The target is a PepSY domain-containing protein from Porphyromonas.

Target sequence: MKNYLMKRYDLTNKEGYKIAIQDFRLITFAAVSLCLWAIFNPSRKKQKQTAEELIKQGKSNGVKEMEIIMEDRTGLHLDVPIKDVNIKTEIGSEGKTVVKVTYK

Starting minibinder sequence: MTEEEKEKKAEKKFIEFAKNSGINYDQSIELLKEIVEDFEKKEKNGEELTKDQKKNVKEYKRQIEILEEVKKEKEQ

Backbone model:
Amino acid sequence: MKNYLMKRYDLTNKEGYKIAIQDFRLITFAAVSLCLWAIFNPSRKKQKQTAEELIKQGKSNGVKEMEIIMEDRTGLHLDVPIKDVNIKTEIGSEGKTVVKVTYK
Amino acid sequence: MTEEEKEKKAEKKFIEFAKNSGINYDQSIELLKEIVEDFEKKEKNGEELTKDQKKNVKEYKRQIEILEEVKKEKEQ
């Protein structure tokens, strides 16, 4: 109930994508393809898509708070049309952004 | 369309992704194997996997098989 309701994913490195893959409730070929593609062919678009999927999955998994670390300003362009989700993006250290998600 | 047909179509898309995506096969296989090992270690330590987790482990293993086969084909 406590720490399992708060998730953190650092998409600036391979280990973050591994954790993301492990945390998807129902893994699909498409979700794994996206993460593998993002690891070996990094781009703002792939990070954005992965972050959006994580946020969507968080609601179905009962997550209350989520933090996603992203490169540059990629976190400013997330499009997650989910009810009762508050997304706040902050500038972090070393040019990274921190996307803070709260599920109501 | 039946669930079996949806699964076969998704698998074919993954095979085409693996052939065309420029991913590193050895590192991708290693990552998926690490995930499977993490779940199997949980079972060995007395933790029961959920139904969804058991299904996911089967999917990870199938993905590993596909990546290994694609790697083998490209080495020929």
């Amino acid at each position: 109930m406590k720490n399992y309701l708060m998730k953190r994913y650092d998409l600036t490195n391979k280990e973050g994508y591994k954790i993301a893959i492990q945390d998807f409730r129902l893994i699909t070929f498409a979700a794994v393809s996206l993460c593998l593609w993002a690891i070996f062919n990094p781009s703002r678009k792939k990070q954005k898509q992965t972050a959006e999927e994580l946020i969507k999955q968080g609601k179905s998994n009962g997550v209350k708070e989520m933090e996603i670390i992203m490169e540059d300003r990629t976190g400013l362009h997330l499009d997650v049309p989910i009810k009762d989700v508050n997304i706040k993006t902050e500038i972090g250290s070393e040019g990274k952004t921190v996307v803070k998600v709260t599920y109501k | 369309m039946t669930e079996e047909e949806k699964e076969k179509k998704a698998e074919k898309k993954f095979i085409e992704f693996a052939k065309n995506s420029g991913i590193n096969y050895d590192q991708s296989i290693e990552l998926l194997k690490e995930i499977v090992e993490d779940f199997e270690k949980k079972e060995k330590n007395g933790e029961e996997l959920t139904k969804d987790q058991k299904k996911n482990v089967k999917e990870y293993k199938r993905q590993i098989e596909i990546l290994e086969e694609v790697k083998k084909e490209k080495e020929q």

Every structure and binding outcome here is a computer prediction, not a measurement.

## Step 1

Might G22N, Y60F and Q63A in the binder weaken its hold on the target? No, predicted binding is about equivalent, and the starting design remains the parent, the design on which substitutions are made.

Binder F60 still rests against target I21 and I27 but, lacking a hydroxyl, loses the hydrogen bond to I21's backbone. Binder A63 keeps target F29 and loses V32, while binder N22 replaces S21 in bonding to target N41. The lost contacts seem dispensable or compensated.

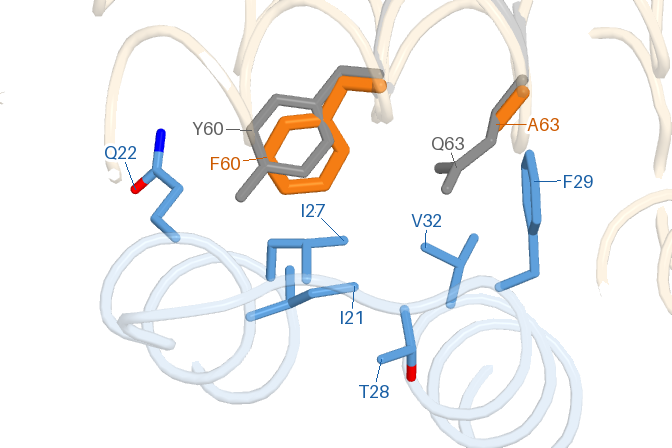
Y60F and Q63A, with old side chains gray, new ones orange and target residues, including I21, I27, F29 and V32, blue. Throughout, dashed lines are the polar contacts of just the one model drawn; the text goes by what most predictions agree on, which may be fewer bonds.

## Step 2

Could L31F, I35V and Q63H weaken the interaction? Yes, they likely do, so the parent stays.

Binder L31 and I35 lie along the target helix bearing K14, K18, I21 and Q22, and binder Q63 meets target F29 and V32. Reshaping these side chains may spoil the fit, but the variant cannot be placed reliably enough to tell.

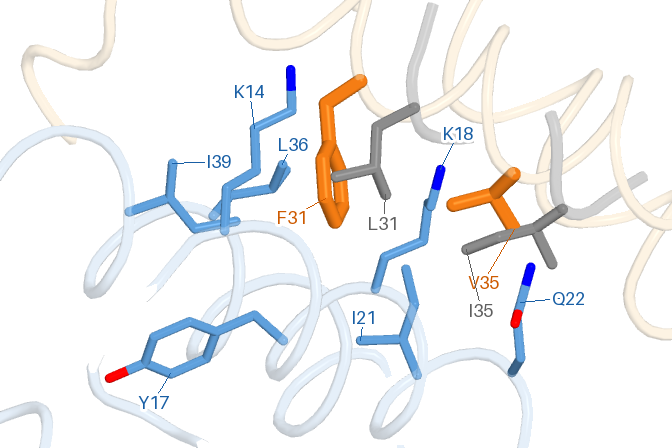
L31F and I35V near target K14, K18, I21 and Q22.

## Step 3

If E11D and Q27F were adopted, would they be worth keeping? No, predicted binding declines sharply.

The parent's E11 leans on target F29, and its Q27 on target F40. Aspartate shortens the reach and phenylalanine adds bulk, but with the variant's position uncertain, neither can be singled out.

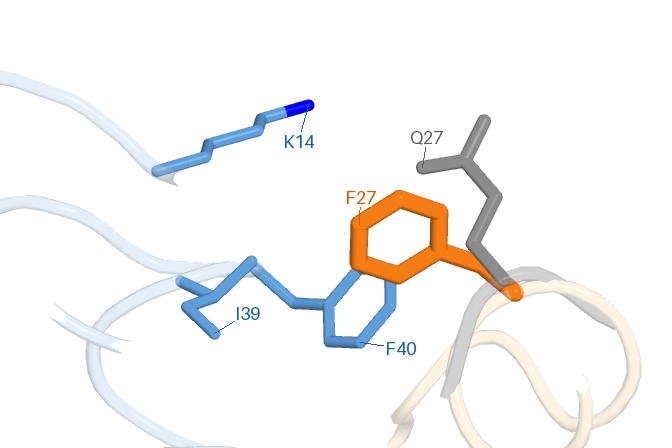
Q27F near target K14, I39 and F40.

## Step 4

Would you expect E11Q, N24Q and S28N to make a weaker binder? Yes, a far weaker one in the prediction, and they are dropped.

The original residues touch target F29, F40 and L36, respectively. No dependable arrangement emerges for the variant, though larger polar groups at binder positions 24 and 28 may suit this greasy surface poorly.

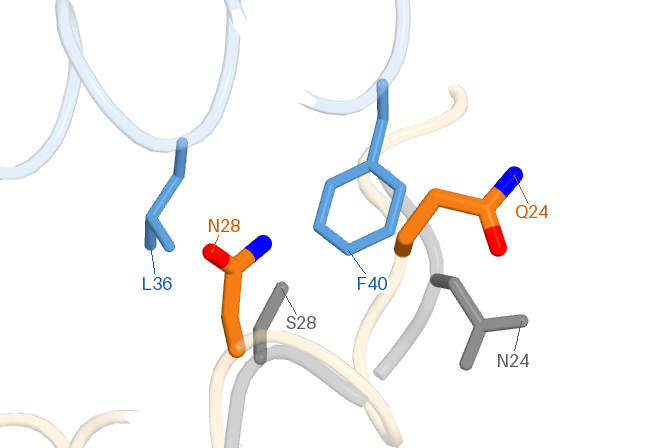
S28N and N24Q, overlaid on the parent's pose, near target L36 and F40.

## Step 5

Could L31V and L67V loosen the interaction? Yes, they are expected to loosen it greatly, so both leucines stay.

Binder L31 lies against target K14 and K18, while binder L67 only grazes target L36. The new contacts are uncertain, but valine is shorter and less favorable in helices, so packing or the fold could suffer.

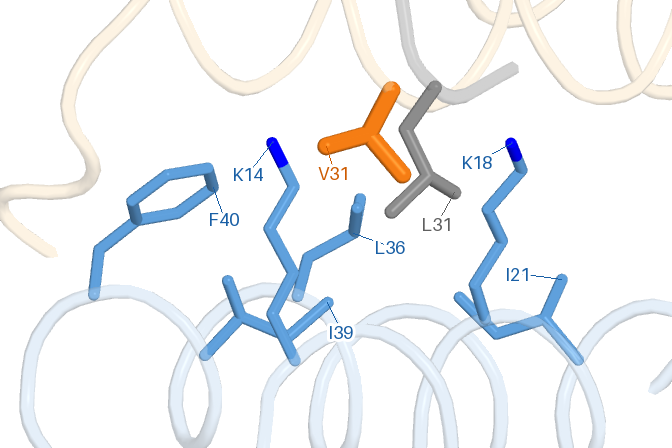
L31V near target K14, K18, L36 and I39.

## Step 6

Would E11W and N24H be worth keeping for binding? No, computed binding declines.

Binder E11 and N24 touch target F29 and F40, respectively. New rings might in principle stack on those phenylalanines, but no trustworthy complex emerges to show this.

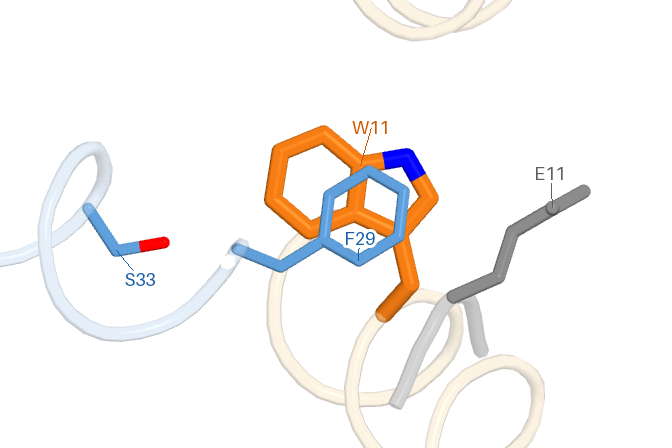
E11W, overlaid on the parent's pose, near target F29 and S33.

## Step 7

Can you tell whether F17K, Q27G and Q63S make this a weaker binder? It is predicted to be stronger, in fact, and becomes the parent.

Binder F17 covers target S33, L36 and W37, whereas its lysine replacement keeps only W37. Binder G27 and S63 merely brush their former partners, and hydrogen bonds from binder S21, N56 and Y60 are lost. In exchange, binder F14 spreads onto target S33 and W37, and binder G22 gains a backbone hydrogen bond to that tryptophan. Less bulk may let the binder settle differently, though no substitution can take sole credit.

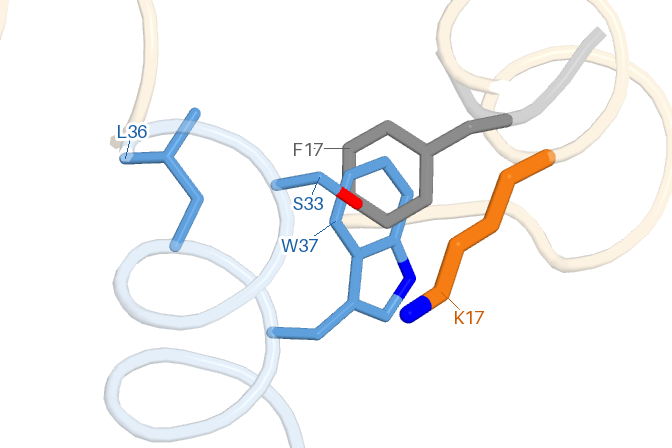
F17K near target S33, L36 and W37.

## Step 8

Could N24E and D38E weaken the interaction? Yes, severely, according to the prediction, and neither is kept.

Binder N24 touches target F40, and binder D38, in the starting design, pairs with target K18 and Q22. A charge beside the ring or a longer acid might fit badly, but the variant's placement is unresolved.

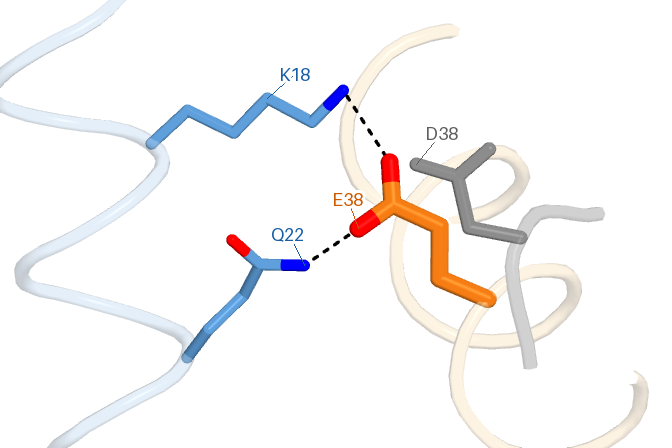
D38E near target K18 and Q22.

## Step 9

If E7W, G22Q and S28W were adopted, would they earn their place? No, modelled binding falls steeply.

Binder W7 meets target F29, and binder W28 reaches beyond target L36 to S33, W37 and F40. However, binder position 22 loses its hydrogen bond, and binder F14 and I23 give up some packing. The large rings may displace contacts more useful than those they add.

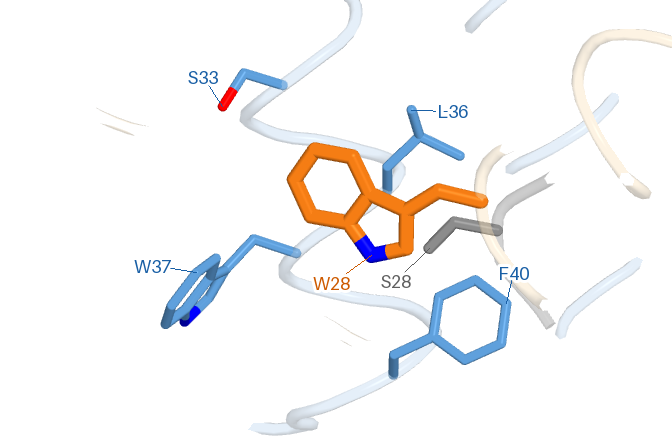
S28W near target S33, L36, W37 and F40.

## Step 10

Might I23M and F39L make a weaker binder? Yes, a much weaker one by prediction, so the parent stands.

Binder I23 nestles among target L36, W37 and F40, and binder F39 touches target Q22. Flexible methionine and smaller leucine may fill these sites less well, although there is no reliable structure to check.

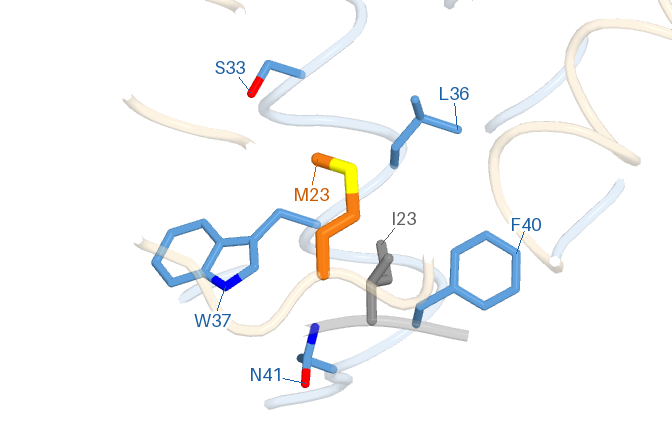
I23M near target L36, W37 and F40.

## Step 11

Could I35M, Y60W and S63G weaken the interaction? Yes, the computed loss is large, and they are set aside.

Binder I35 and Y60 both press on target I21, while binder S63 skims target F29 and V32. The new geometry is uncertain, but crowding around target I21 or a helix loosened by glycine is plausible.

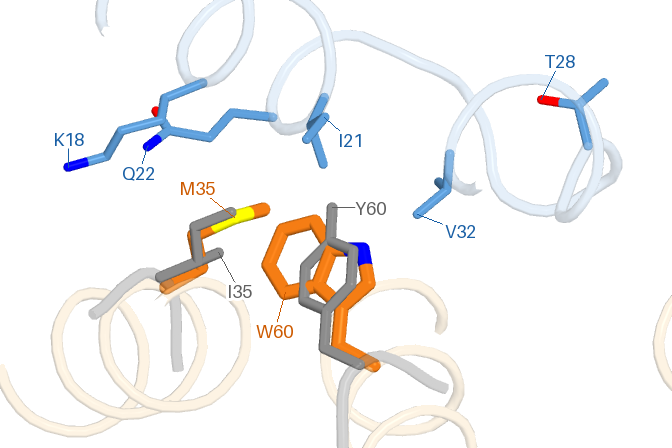
Y60W and I35M near target K18, I21, T28 and V32.

## Step 12

Would E7R and A18S be worth adopting? No, predicted binding declines.

Binder R7 sits more fully on target F29, and binder position 18 still only grazes target W37. Despite some gains elsewhere, hydrogen bonds vanish from binder G22 to target W37 and from binder N56 and E59 to target T28, which may account for the decline.

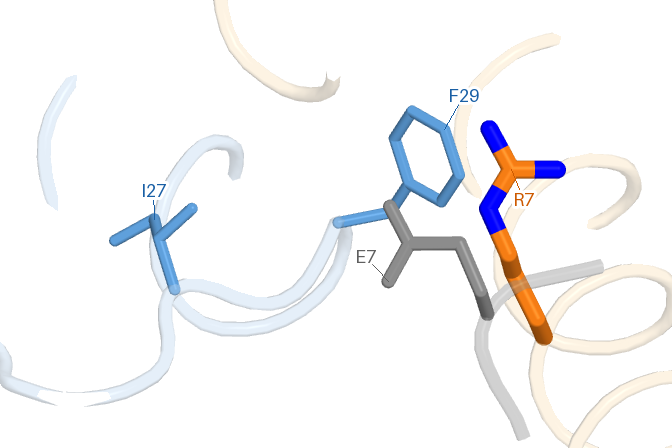
E7R near target I27 and F29.

## Step 13

Do you suppose K17H and Y60S make a weaker binder? Yes, it is modelled as far weaker, and the parent is retained.

Binder K17 lies on target W37, and binder Y60 spans target I21, T28 and V32. Serine probably cannot cover that patch, though the variant has no credible placement and histidine may contribute too.

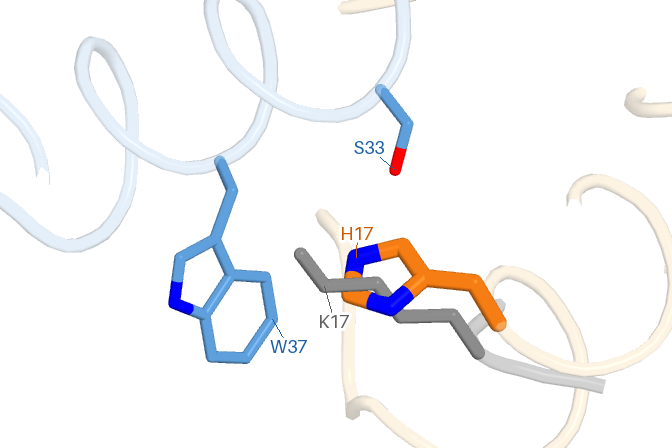
K17H near target S33 and W37.

## Step 14

Could S28A and E59I weaken the interaction? Unlikely; they are expected to strengthen it, and both pass into the parent.

Binder A28 keeps target L36 and adds F40. Binder I59 trades glutamate's hydrogen bonds with target T28 for packing against target I27, while still touching F29. Binder E7 also gains a hydrogen bond to the backbone of target F29. Both substitutions put nonpolar groups against nonpolar partners, a plausible source of their joint benefit.

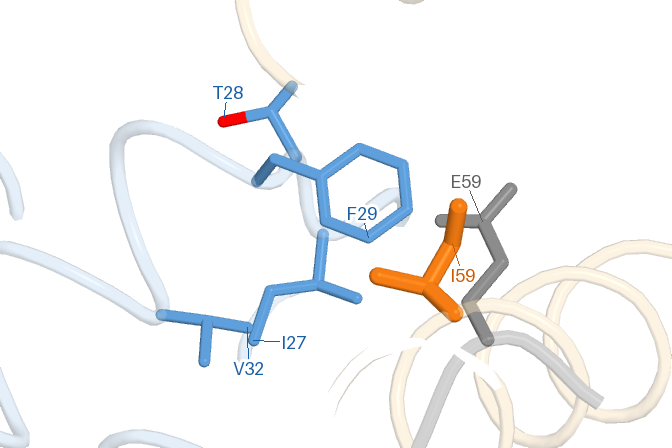
E59I near target I27, T28 and F29.

## Step 15

If F14L and L31Y were adopted, would they be worth keeping? No, computed binding drops greatly.

Binder F14 spans target F29, V32, S33, L36 and W37, but leucine retains only S33. Binder Y31 adds packing and hydrogen bonds to the target backbone at Y17 and K18. These gains apparently cannot replace the broad contact of the lost ring, though tyrosine may carry its own cost.

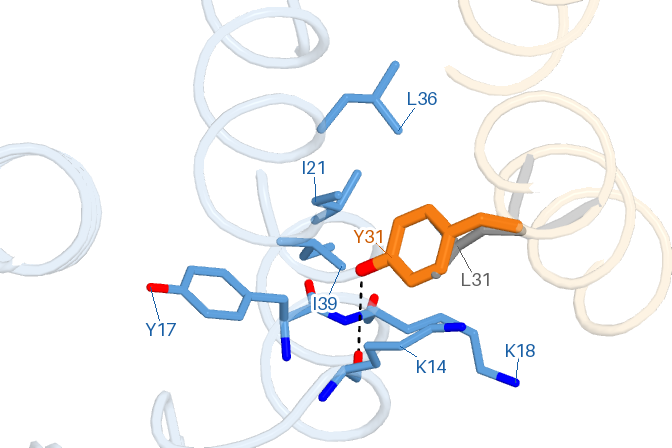
L31Y near target Y17, K18, L36 and I39.

## Step 16

Would you guess that A28S and N56D make a weaker binder? Yes, far weaker in the prediction, so both are discarded.

Binder S28 loses target F40. Binder N56 hydrogen-bonds to the target backbone at F24, R25 and I27, whereas aspartate bonds at L26 and I27. The salt bridge from binder D52 to target R25 also disappears. Unlike asparagine, charged aspartate cannot donate hydrogen bonds to backbone carbonyls, which may unsettle the hold on this loop.

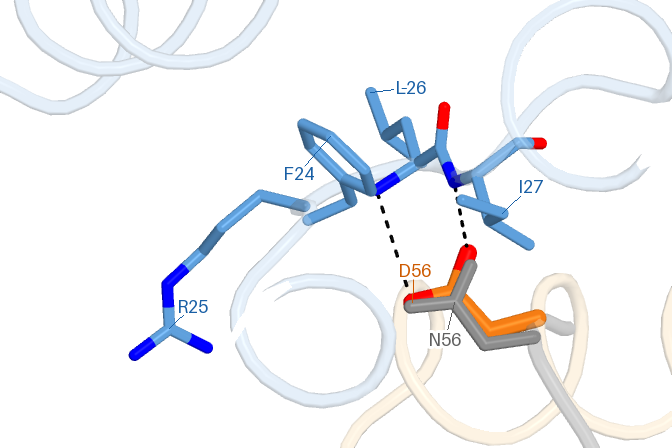
N56D near target F24, R25, L26 and I27.

## Step 17

Could G22M, E34T and D52L weaken the interaction? Yes, they likely do, and the parent is unchanged.

Binder M22 loses the backbone hydrogen bond to target W37. Binder T34 and L52 still touch target K18 and R25, respectively, but cannot form salt bridges. A new hydrogen bond from binder S21 to target W37 seems insufficient compensation.

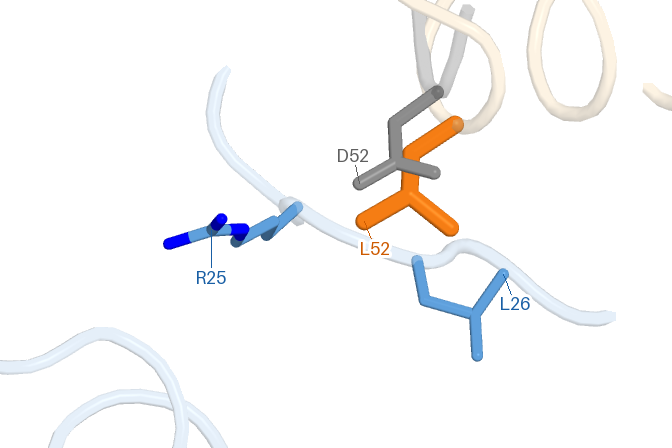
D52L near target R25 and L26.

## Step 18

Would M1E and L31I be worth keeping for binding? Yes, predicted binding improves, and this variant becomes the parent.

Binder L31 touches target K14, while isoleucine also reaches target K18, I39 and F40, though binder A28 lets go of that phenylalanine. Binder position 1 makes no lasting contact either way. Isoleucine's shape may therefore bridge the target's helices better, but its effect is not isolated.

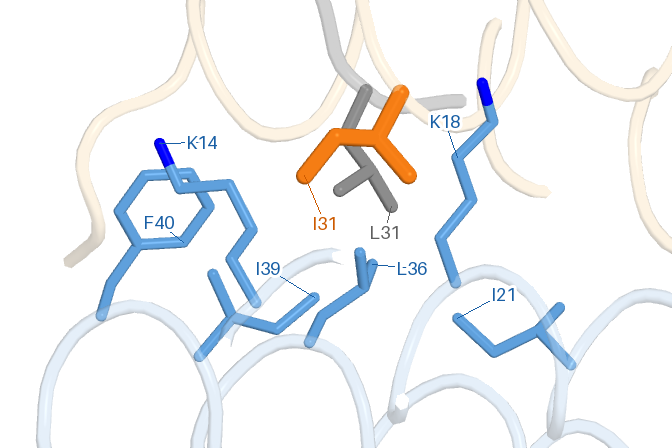
L31I near target K14, K18, I39 and F40.

## Step 19

Might A10M, A28Y and N56R make a weaker binder? Yes, it is predicted to be much weaker, and none is kept.

Binder A10 skims target F29 and A30, binder A28 sits against target L36, and binder N56 bonds to the target loop's backbone. Each replacement is considerably larger, so crowding is plausible, although the new contacts cannot be established.

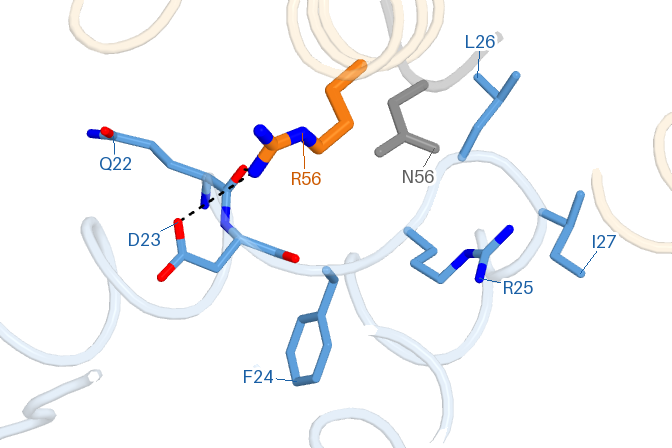
N56R near target F24, R25, L26 and I27.

## What the predictions favor

The best design comes from step 18 and carries M1E, F17K, Q27G, S28A, L31I, E59I and Q63S. Its interface is confidently modelled, and it is predicted to bind far better than the start.

Final sequence: ETEEEKEKKAEKKFIEKAKNSGINYDGAIEILKEIVEDFEKKEKNGEELTKDQKKNVKIYKRSIEILEEVKKEKEQ

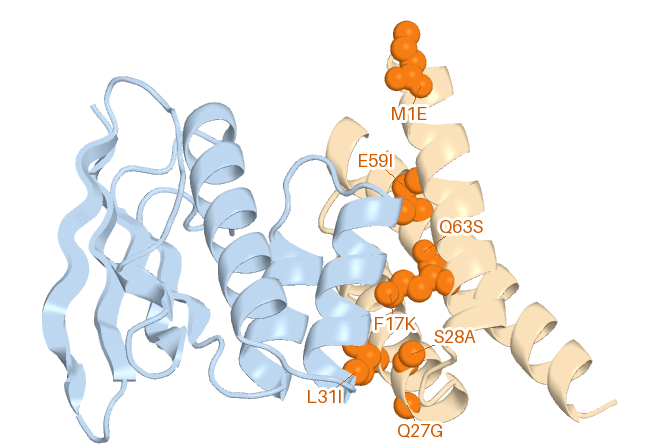
The final complex, with the target pale blue, the binder pale orange and side chains that differ from the start as orange spheres.

Against the target's largely hydrophobic helix from F29 to F40, the predictions favor a broad aromatic contact from binder F14, flanked by aliphatic I23 and L32, with small residues at binder positions 27, 28 and 63. Binder G22 supplies a backbone hydrogen bond to target W37. Binder I31 bridges the target's helices, I35 and an aromatic residue at 60 cover target I21, and binder I59 lies across target I27 to F29.

Polar groups are favored where they have specific partners: acidic binder E34 and D52 opposite target K18 and R25, and the amide of binder N56 along the target loop's backbone.

The predictions disfavor designs that shrink binder F14 or cut Y60 down to serine, enlarge position 28, put valine or an aromatic ring at 31, replace N56, or remove the salt bridges. Because the substitutions come in groups, these preferences are inferences, but together they favor a close, chemically matched fit over added bulk.